Student: A tyrosine stands out in one loop of the site on this target, a YdhG-like domain-containing protein from a Flavobacteriales bacterium.

The target sequence is: MDNRAIIFQDLKSILSKYADQLAESGNNETTYHLHGTIPARVGKTDYAGIYFASAVIRTKFVALHFFPIYTHVAEFDAIDAIDANLRKCLKGKSCFHIKKDNKDLYKEIKNLLDLGLKVYRQEGWI

The starting nanobody is: QVQLQESGGGLVQAGGSLRLSCAASGSIFSEALVGWYRQAPGKQREFVAISFGSRTNYAGSVKGRFTISRDNAKNTVYLQMNSLEPEDTAVYYCNVQYMPDQYWGQGTQVTVSA

Structure prediction before any mutation:
């Protein structure tokens, strides 16, 4: 089995536990997306369900996208907001390149998702 | 690239019903979040309804009166509008969200006379 397929299924398993508070889309063998359930307006852009997080198989890794970094810059610029192992995976602004199935990394992903959910709830977007 | 075309708008008396349709082009419809917004003259565009997976959400002002549904085989989303009120008068826009993009139709006018 492709290592990326194992990582993707692990990330999808983690993300799917949030599906009772969020909306799913793009749910297939290579993608899994979560959205908020209440309309949001960010700047001039309307979202009927604002993007939250996704797992997507890429050529050399599984991408974990985390949209709250864009909407809550100050919260996620804080030095302790993203744990150390996960921070090393961060490429660009909001995309984490996940290359290994690692229990410590998965725990850090759960912590990040919990913080994202908290800020979206405070906004009234879920 | 997704293109959206709304239809089914028109003039109706208060208490009446209309069914809006939005036909989408492209292959991503079945995996997308689809919904409706509306904009009355001089007002900000406002959320009406969204269909996401097996779940739906509605604006409070239309809940119980409007029903969103979708037919993935026809790449079409519907808005059944019952018990229409003059305050529902607006241009209704179809919206499709598929990360990272979203798409809007050109809108269809709904006018509810007293």
């Amino acid at each position: 089995m492709d290592n990326r397929a194992i990582i993707f299924q692990d990330l999808k398993s983690i993300l799917s536990k949030y599906a009772d508070q969020l909306a799913e889309s793009g749910n297939n063998e290579t993608t899994y997306h979560l959205h908020g359930t209440i309309p949001a307006r960010v700047g001039k852009t309307d979202y009927a369900g604002i993007y939250f997080a996704s797992a997507v198989i890429r050529t050399k890794f599984v991408a974990l996208h985390f949209f709250p970094i864009y909407t809550h810059v100050a919260e996620f610029d804080a030095i302790d907001a993203i744990d150390a192992n996960l921070r090393k995976c961060l490429k660009g602004k909001s995309c984490f390149h996940i290359k290994k199935d690692n229990k410590d990394l998965y725990k850090e992903i759960k912590n990040l998702l919990d913080l994202g959910l908290k800020v979206y709830r405070q906004e009234g977007w879920i | 690239q997704v293109q959206l075309q709304e239809s089914g708008g028109g003039l109706v008396q208060a208490g009446g019903s209309l069914r809006l349709s939005c036909a989408a082009s492209g292959s991503i419809f079945s995996e997308a979040l689809v919904g409706w917004y509306r904009q009355a003259p001089g007002k900000q565009r406002e959320f009406v309804a969204i269909s996401f997976g097996s779940r739906t959400n509605y604006a409070g002002s239309v809940k119980g009166r409007f029903t969103i549904s979708r037919d993935n085989a026809k790449n079409t989303v519907y808005l059944q509008m019952n018990s229409l009120e003059p305050e529902d008068t607006a241009v209704y826009y179809c919206n499709v969200q598929y990360m990272p993009d979203q798409y809007w139709g050109q809108g269809t006018q709904v006018t509810v006379s007293a």

How do they meet?

Tutor: The complexes are models, so every binding outcome is a prediction rather than a measurement. With each chain numbered sequentially, your tyrosine is target Tyr51, which meets the binder's CDR3 loop. CDR1 and CDR2 lie along target residues 22–26 and 35–37, while the binder's framework covers target Pro39, Asp46 and Ala48. Each design mutates the incumbent, the best binder so far.

Student: Take Phe52→Trp/Tyr98→Trp. In CDR2, Phe52 rests on target Ala23 and Thr37; in CDR3, Tyr98 grazes target Tyr51. Is that favourable for binding?

Tutor: Unfavourable, by prediction, and no reliable pose emerges. Either larger ring might crowd the interface.

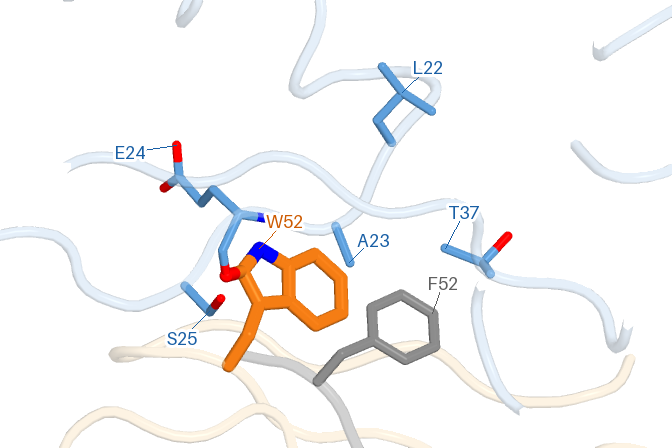
Phe52→Trp near target Ala23 and Thr37, with the old side chain gray, the new one orange and target residues blue. Throughout, dashed lines are the polar contacts of just the one model drawn; some don't hold up in repeat predictions, and the text doesn't count them.

Student: Is Asn57→Gln/Gln102→Ala a downgrade? Asn57 in CDR2 hydrogen-bonds to target Thr37's backbone, and Gln102 in CDR3 to target Asp46's.

Tutor: Yes, a predicted downgrade, with the binder's placement uncertain. Lengthening one amide and removing the other could disturb both bonds.

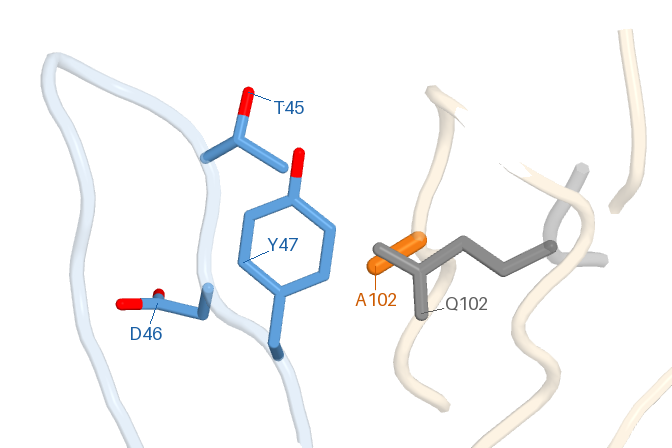
Gln102→Ala beside target Thr45, Asp46 and Tyr47.

Student: In CDR1, Leu33 lies against target His35; in CDR2, Gly53 just brushes target Glu24. Does Leu33→Pro/Gly53→Asp leave affinity intact?

Tutor: Predicted affinity actually rises sharply, making this the incumbent. Pro33 touches target Ser25 as well as His35. Asp53 sits against target Glu24 and Ser25, pairs backbones with Glu24, and hydrogen-bonds to the backbone of target Gly26 and Asn27. Binder Phe52 exchanges target Thr37 for His35 and Gly49. A carboxylate suits exposed backbone NH groups, and proline may stiffen CDR1, but their contributions cannot be separated.

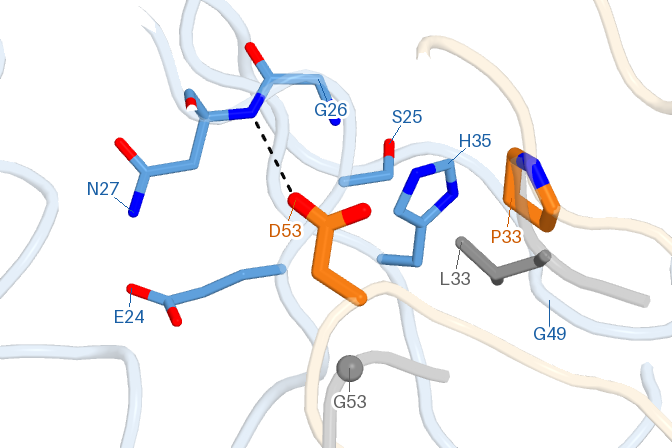
Leu33→Pro/Gly53→Asp with target Glu24, Ser25, Gly26, Asn27 and His35.

Student: Is Ser54→Pro/Asn57→Gln worse than this incumbent? Ser54 in CDR2 hardly reaches target Glu24, and Asn57 bonds to target Thr37's backbone.

Tutor: Yes, far worse in the model, with no dependable pose. Proline may distort the turn. Gln57 has now appeared in two losing designs, though never alone.

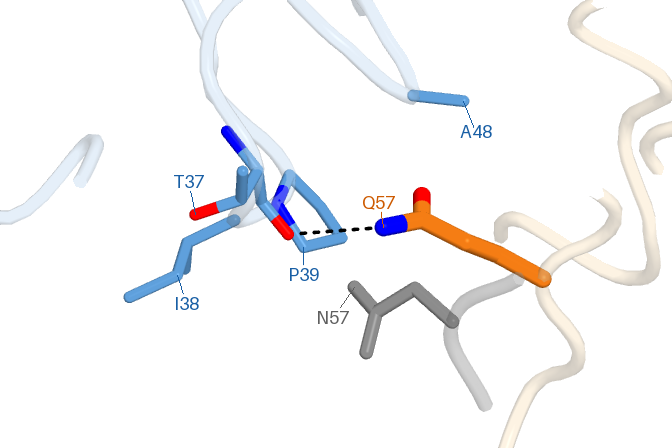
Asn57→Gln near target Thr37, Ile38 and Pro39.

Student: How would you class Asp53→Asn/Asn57→Phe? Asp53 engages target residues 24–27, and Asn57 still holds target Thr37.

Tutor: Strongly unfavourable for predicted binding, and the pose is unresolved. Asparagine lacks aspartate's charge and phenylalanine cannot match an amide's hydrogen bonding, so either anchor may weaken.

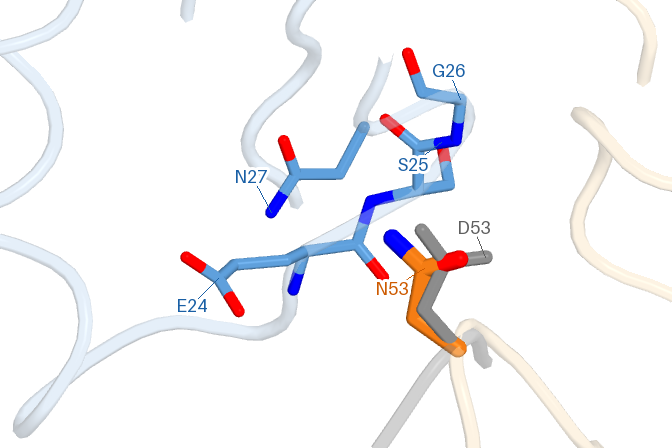
Asp53→Asn overlaid on the earlier pose, beside target Glu24 through Asn27.

Student: Met99 in CDR3 touches target Tyr51 and His65, and its backbone bonds to Tyr51. Should Met99→Gly count as a downgrade?

Tutor: Yes, the model marks it down. Gly99 only skims target Ser25, His33 and Tyr51. Binder Pro100 moves against that tyrosine, but binder Tyr98 loses its bond there, and Asp53 loses those to target Gly26 and Asn27. Methionine's nonpolar bulk seems to help seat the whole binder.

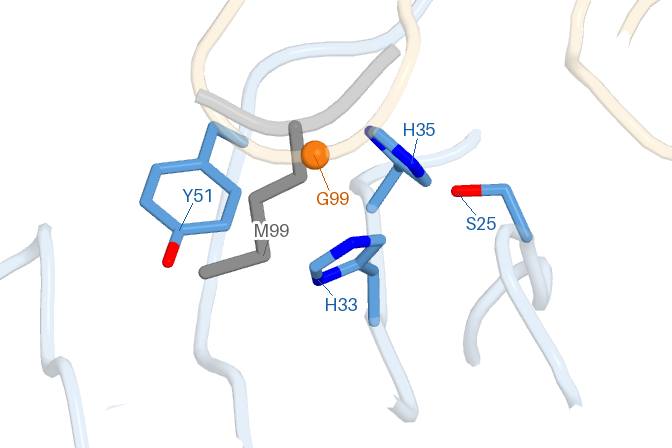
Met99→Gly with the old binder overlaid on the new pose, near target Ser25, His33 and Tyr51.

Student: Does affinity survive Phe52→Arg? The ring sits among target Ala23, His35 and Gly49.

Tutor: No, predicted affinity drops steeply, leaving no credible pose. This lone mutation suggests the spot suits a flat, nonpolar ring better than a long, charged chain.

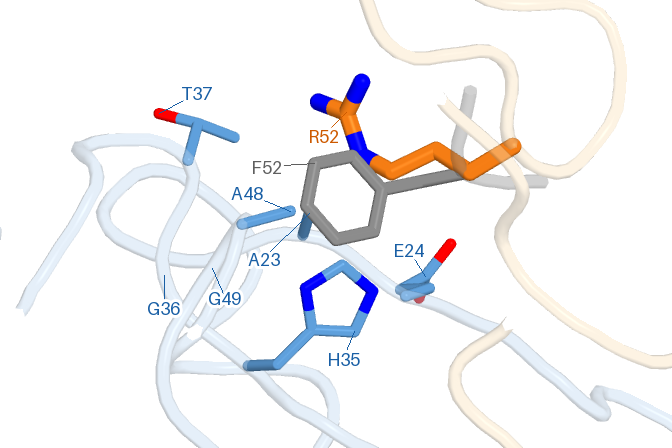
Phe52→Arg among target Ala23, His35 and Gly49.

Student: Pro33 contacts target Ser25 and His35. Arg55 in CDR2 bonds to target Leu22's backbone and leans on target Ala23 and Thr37. Is Pro33→Tyr/Arg55→Ile the poorer binder?

Tutor: Yes, it is expected to be much poorer, and its placement is unclear. Tyrosine may be too big, while isoleucine gives up arginine's hydrogen-bond donors.

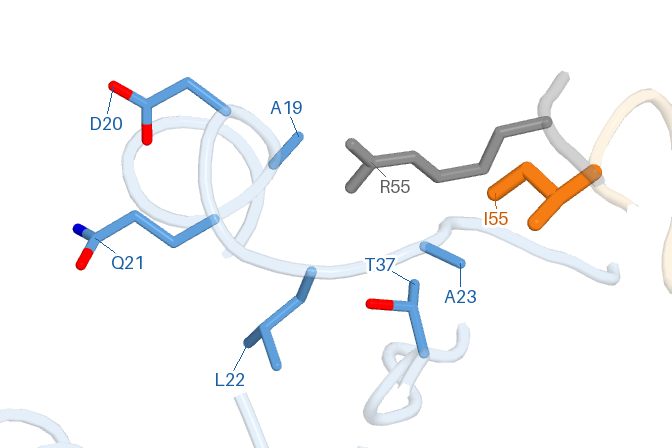
Arg55→Ile near target Leu22, Ala23 and Thr37.

Student: Is Ser54→Tyr/Gln102→Lys favourable? Ser54 grazes target Glu24, and Gln102 bonds to target Asp46's backbone.

Tutor: Heavily unfavourable, as computed, with no trustworthy pose. Lysine near an aspartate sounds attractive, but the existing bond is to backbone and may need an amide. Tyrosine could also crowd CDR2.

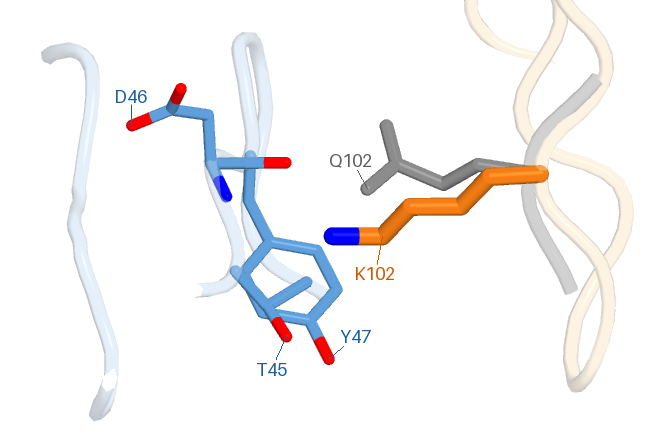
Gln102→Lys overlaid on the earlier pose, beside target Thr45, Asp46 and Tyr47.

Student: In CDR3, Gln97 lies against target Gly49 and Tyr51 and bonds to Gly49's backbone, while Tyr98's backbone bonds to Tyr51. Is Gln97→Trp/Tyr98→Asp a step down?

Tutor: Yes, a large predicted one, without a settled pose. Tryptophan may not fit where the slim amide does, and aspartate may add a poorly accommodated charge.

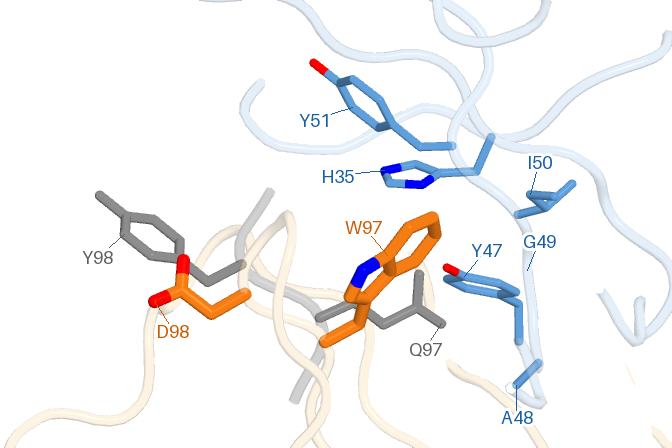
Gln97→Trp/Tyr98→Asp near target Ala48, Gly49 and Tyr51.

Student: Glu31 in CDR1 now only brushes target Ser25 and Gly26, and Tyr98 has that backbone bond to target Tyr51. Does Glu31→Thr/Tyr98→Gly preserve affinity?

Tutor: Modelled affinity actually increases, so both mutations join the incumbent. Thr31 nestles against target Gly26, bonding backbone to backbone. Gly98 scarcely meets target Tyr51, and binder Met99 loses its backbone bond there. Closer CDR1 contact or a more flexible CDR3 might compensate; neither mutation is tested alone.

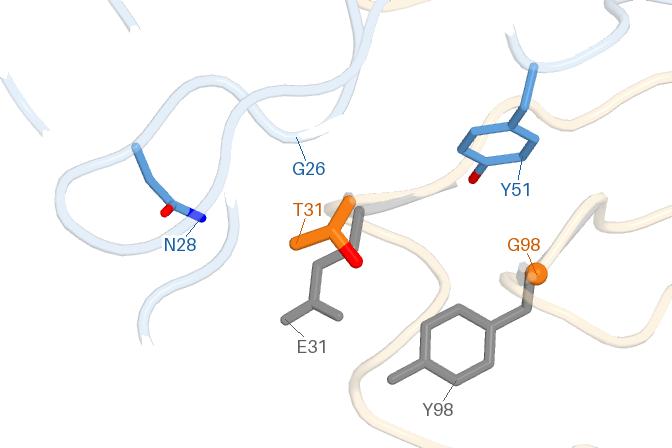
Glu31→Thr/Tyr98→Gly with target Gly26, Asn28 and Tyr51.

Student: Met99 now reaches target Tyr51, His65 and Phe67. Is Met99→Gly worse on this background?

Tutor: Yes, far worse by prediction, and this time no convincing pose forms. Both glycine variants suggest that this aromatic patch needs a side chain to cover it.

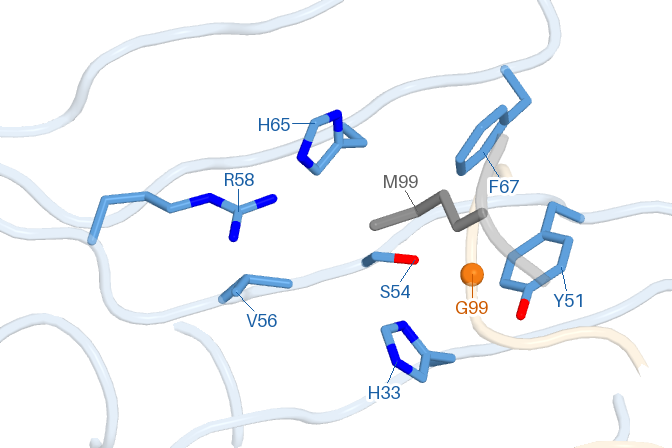
Met99→Gly overlaid on the earlier pose, near target Tyr51, His65 and Phe67.

Student: Does Pro33→His favour binding? The proline still sits against target Ser25 and His35.

Tutor: It is predicted to be very unfavourable, with the pose in doubt. Together with the tyrosine design, this suggests little room for an aromatic ring, or a need for proline's rigidity.

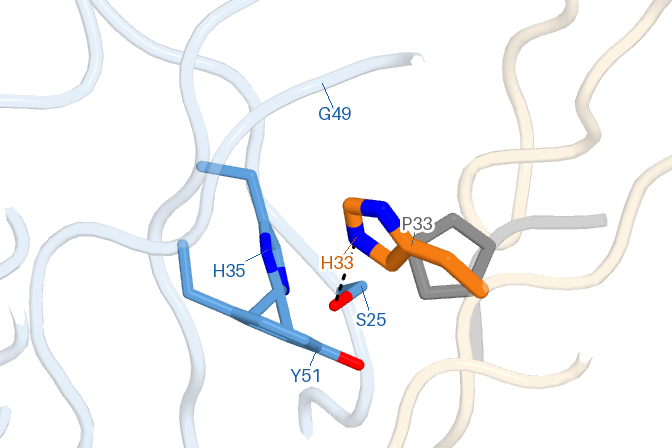
Pro33→His beside target Ser25 and His35.

Student: Would Phe52→Lys/Gly98→Val be a downgrade? Phe52 contacts target Ala23, His35 and Gly49, while Gly98 grazes target Tyr51.

Tutor: Yes, a severe one in the model, which cannot place it reliably. Lysine echoes the arginine result, although branched valine may also constrain CDR3.

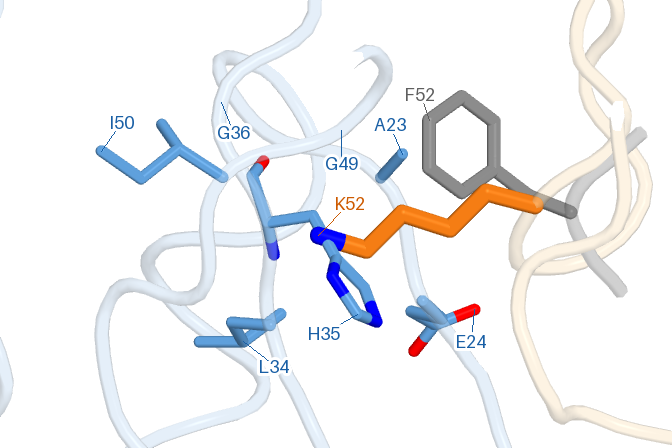
Phe52→Lys overlaid on the earlier pose, among target Ala23, His35 and Gly49.

Student: Gln97 now bonds to the backbone of target Ala48 and Gly49, and its own backbone bonds to target Tyr51. Is affinity intact after Gln97→Glu?

Tutor: No, computed affinity falls a long way, and no firm pose remains. The shape is nearly identical, so chemistry is the likely cause: glutamate cannot donate hydrogen bonds to backbone carbonyls, and its charge is costly to bury.

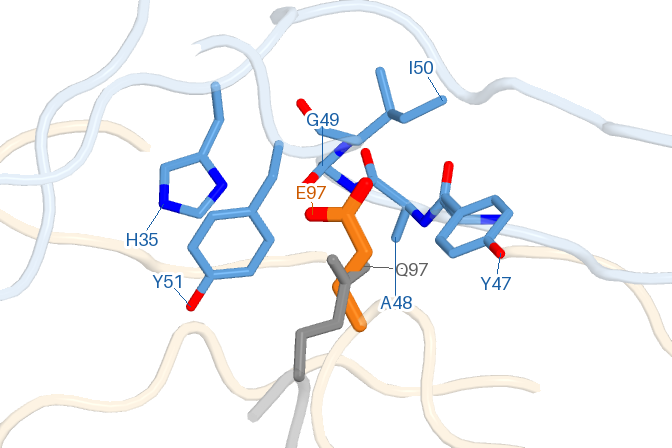
Gln97→Glu overlaid on the earlier pose, beside target Ala48, Gly49 and Tyr51.

Student: Is Phe52→Tyr/Asp53→Leu worse than the incumbent? Phe52 keeps its three neighbours, and Asp53 its hold on target residues 24–27.

Tutor: Yes, much worse, as modelled, and the pose is undetermined. Leucine's side chain cannot accept hydrogen bonds, and tyrosine's hydroxyl may lack room. Either could be responsible.

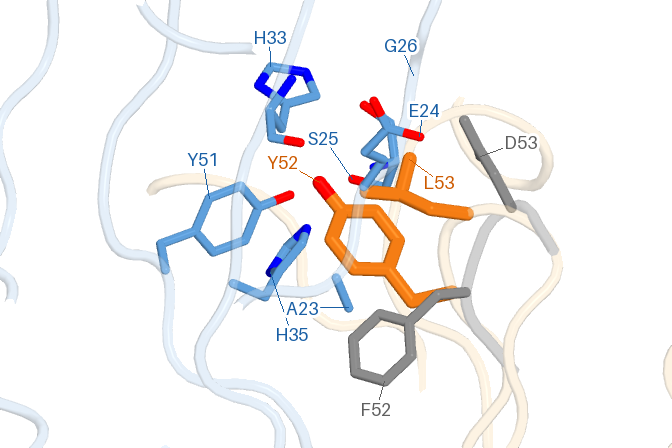
Phe52→Tyr/Asp53→Leu overlaid on the earlier pose, near target Ala23, Glu24, Ser25 and His35.

Student: Ile50 in CDR2 rests on target Ala48. Is Ile50→Val favourable or unfavourable?

Tutor: Favourable for predicted binding, and it becomes the incumbent. Val50 still touches target Ala48, while binder Gln97 stops pressing against target Gly49. Those contacts don't explain the gain, though a smaller side chain might ease the fit.

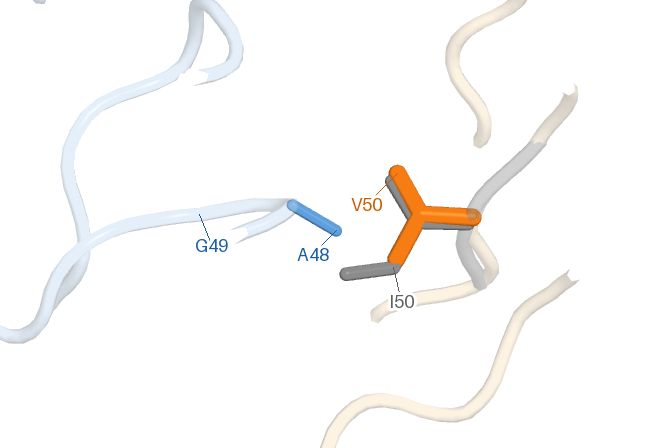
Ile50→Val beside target Ala48 and Gly49.

Student: Which design is best overall?

Tutor: That one, carrying Glu31→Thr/Leu33→Pro/Ile50→Val/Gly53→Asp/Tyr98→Gly. It is predicted to bind far better than the start, with a confidently modelled interface.

Its sequence is: QVQLQESGGGLVQAGGSLRLSCAASGSIFSTAPVGWYRQAPGKQREFVAVSFDSRTNYAGSVKGRFTISRDNAKNTVYLQMNSLEPEDTAVYYCNVQGMPDQYWGQGTQVTVSA

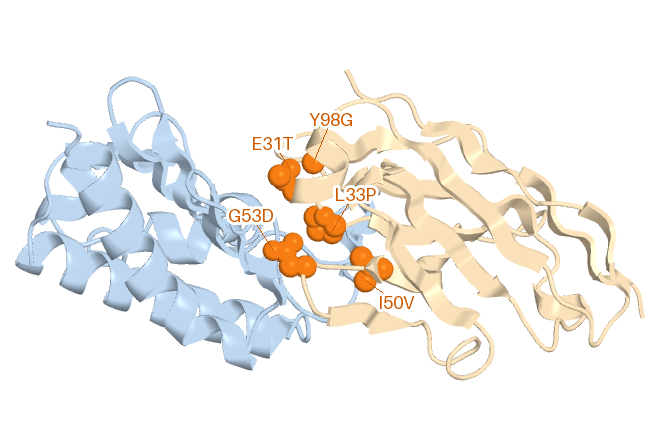
The final complex, with the target pale blue, the binder pale orange and side chains that differ from the start as orange spheres.

Student: So what does this target want from a binder?

Tutor: The predictions favour polar side chains that meet its exposed backbone, surrounded by snug nonpolar contacts. Single mutations give the clearest evidence: a neutral amide at binder position 97 for target Ala48 and Gly49, methionine's bulk at 99 over target Tyr51, His65 and Phe67, phenylalanine at 52 and compact proline at 33 against target His35, and valine rather than isoleucine at 50.

Paired mutations, less decisively, favour binder Asp53 and Thr31 along target residues 24–27, Gly98 in CDR3, and keeping Arg55, Asn57 and Gln102 as backbone partners. In the framework, binder Tyr37 and Phe47 cover target Ala48, Gln44 bonds to target Arg41, and Arg45 forms a salt bridge with target Asp46, though none of these is varied.

The predictions argue against positive charge at binder position 52, an acid at 97, aromatic rings at 33 and removing the side chain at 99.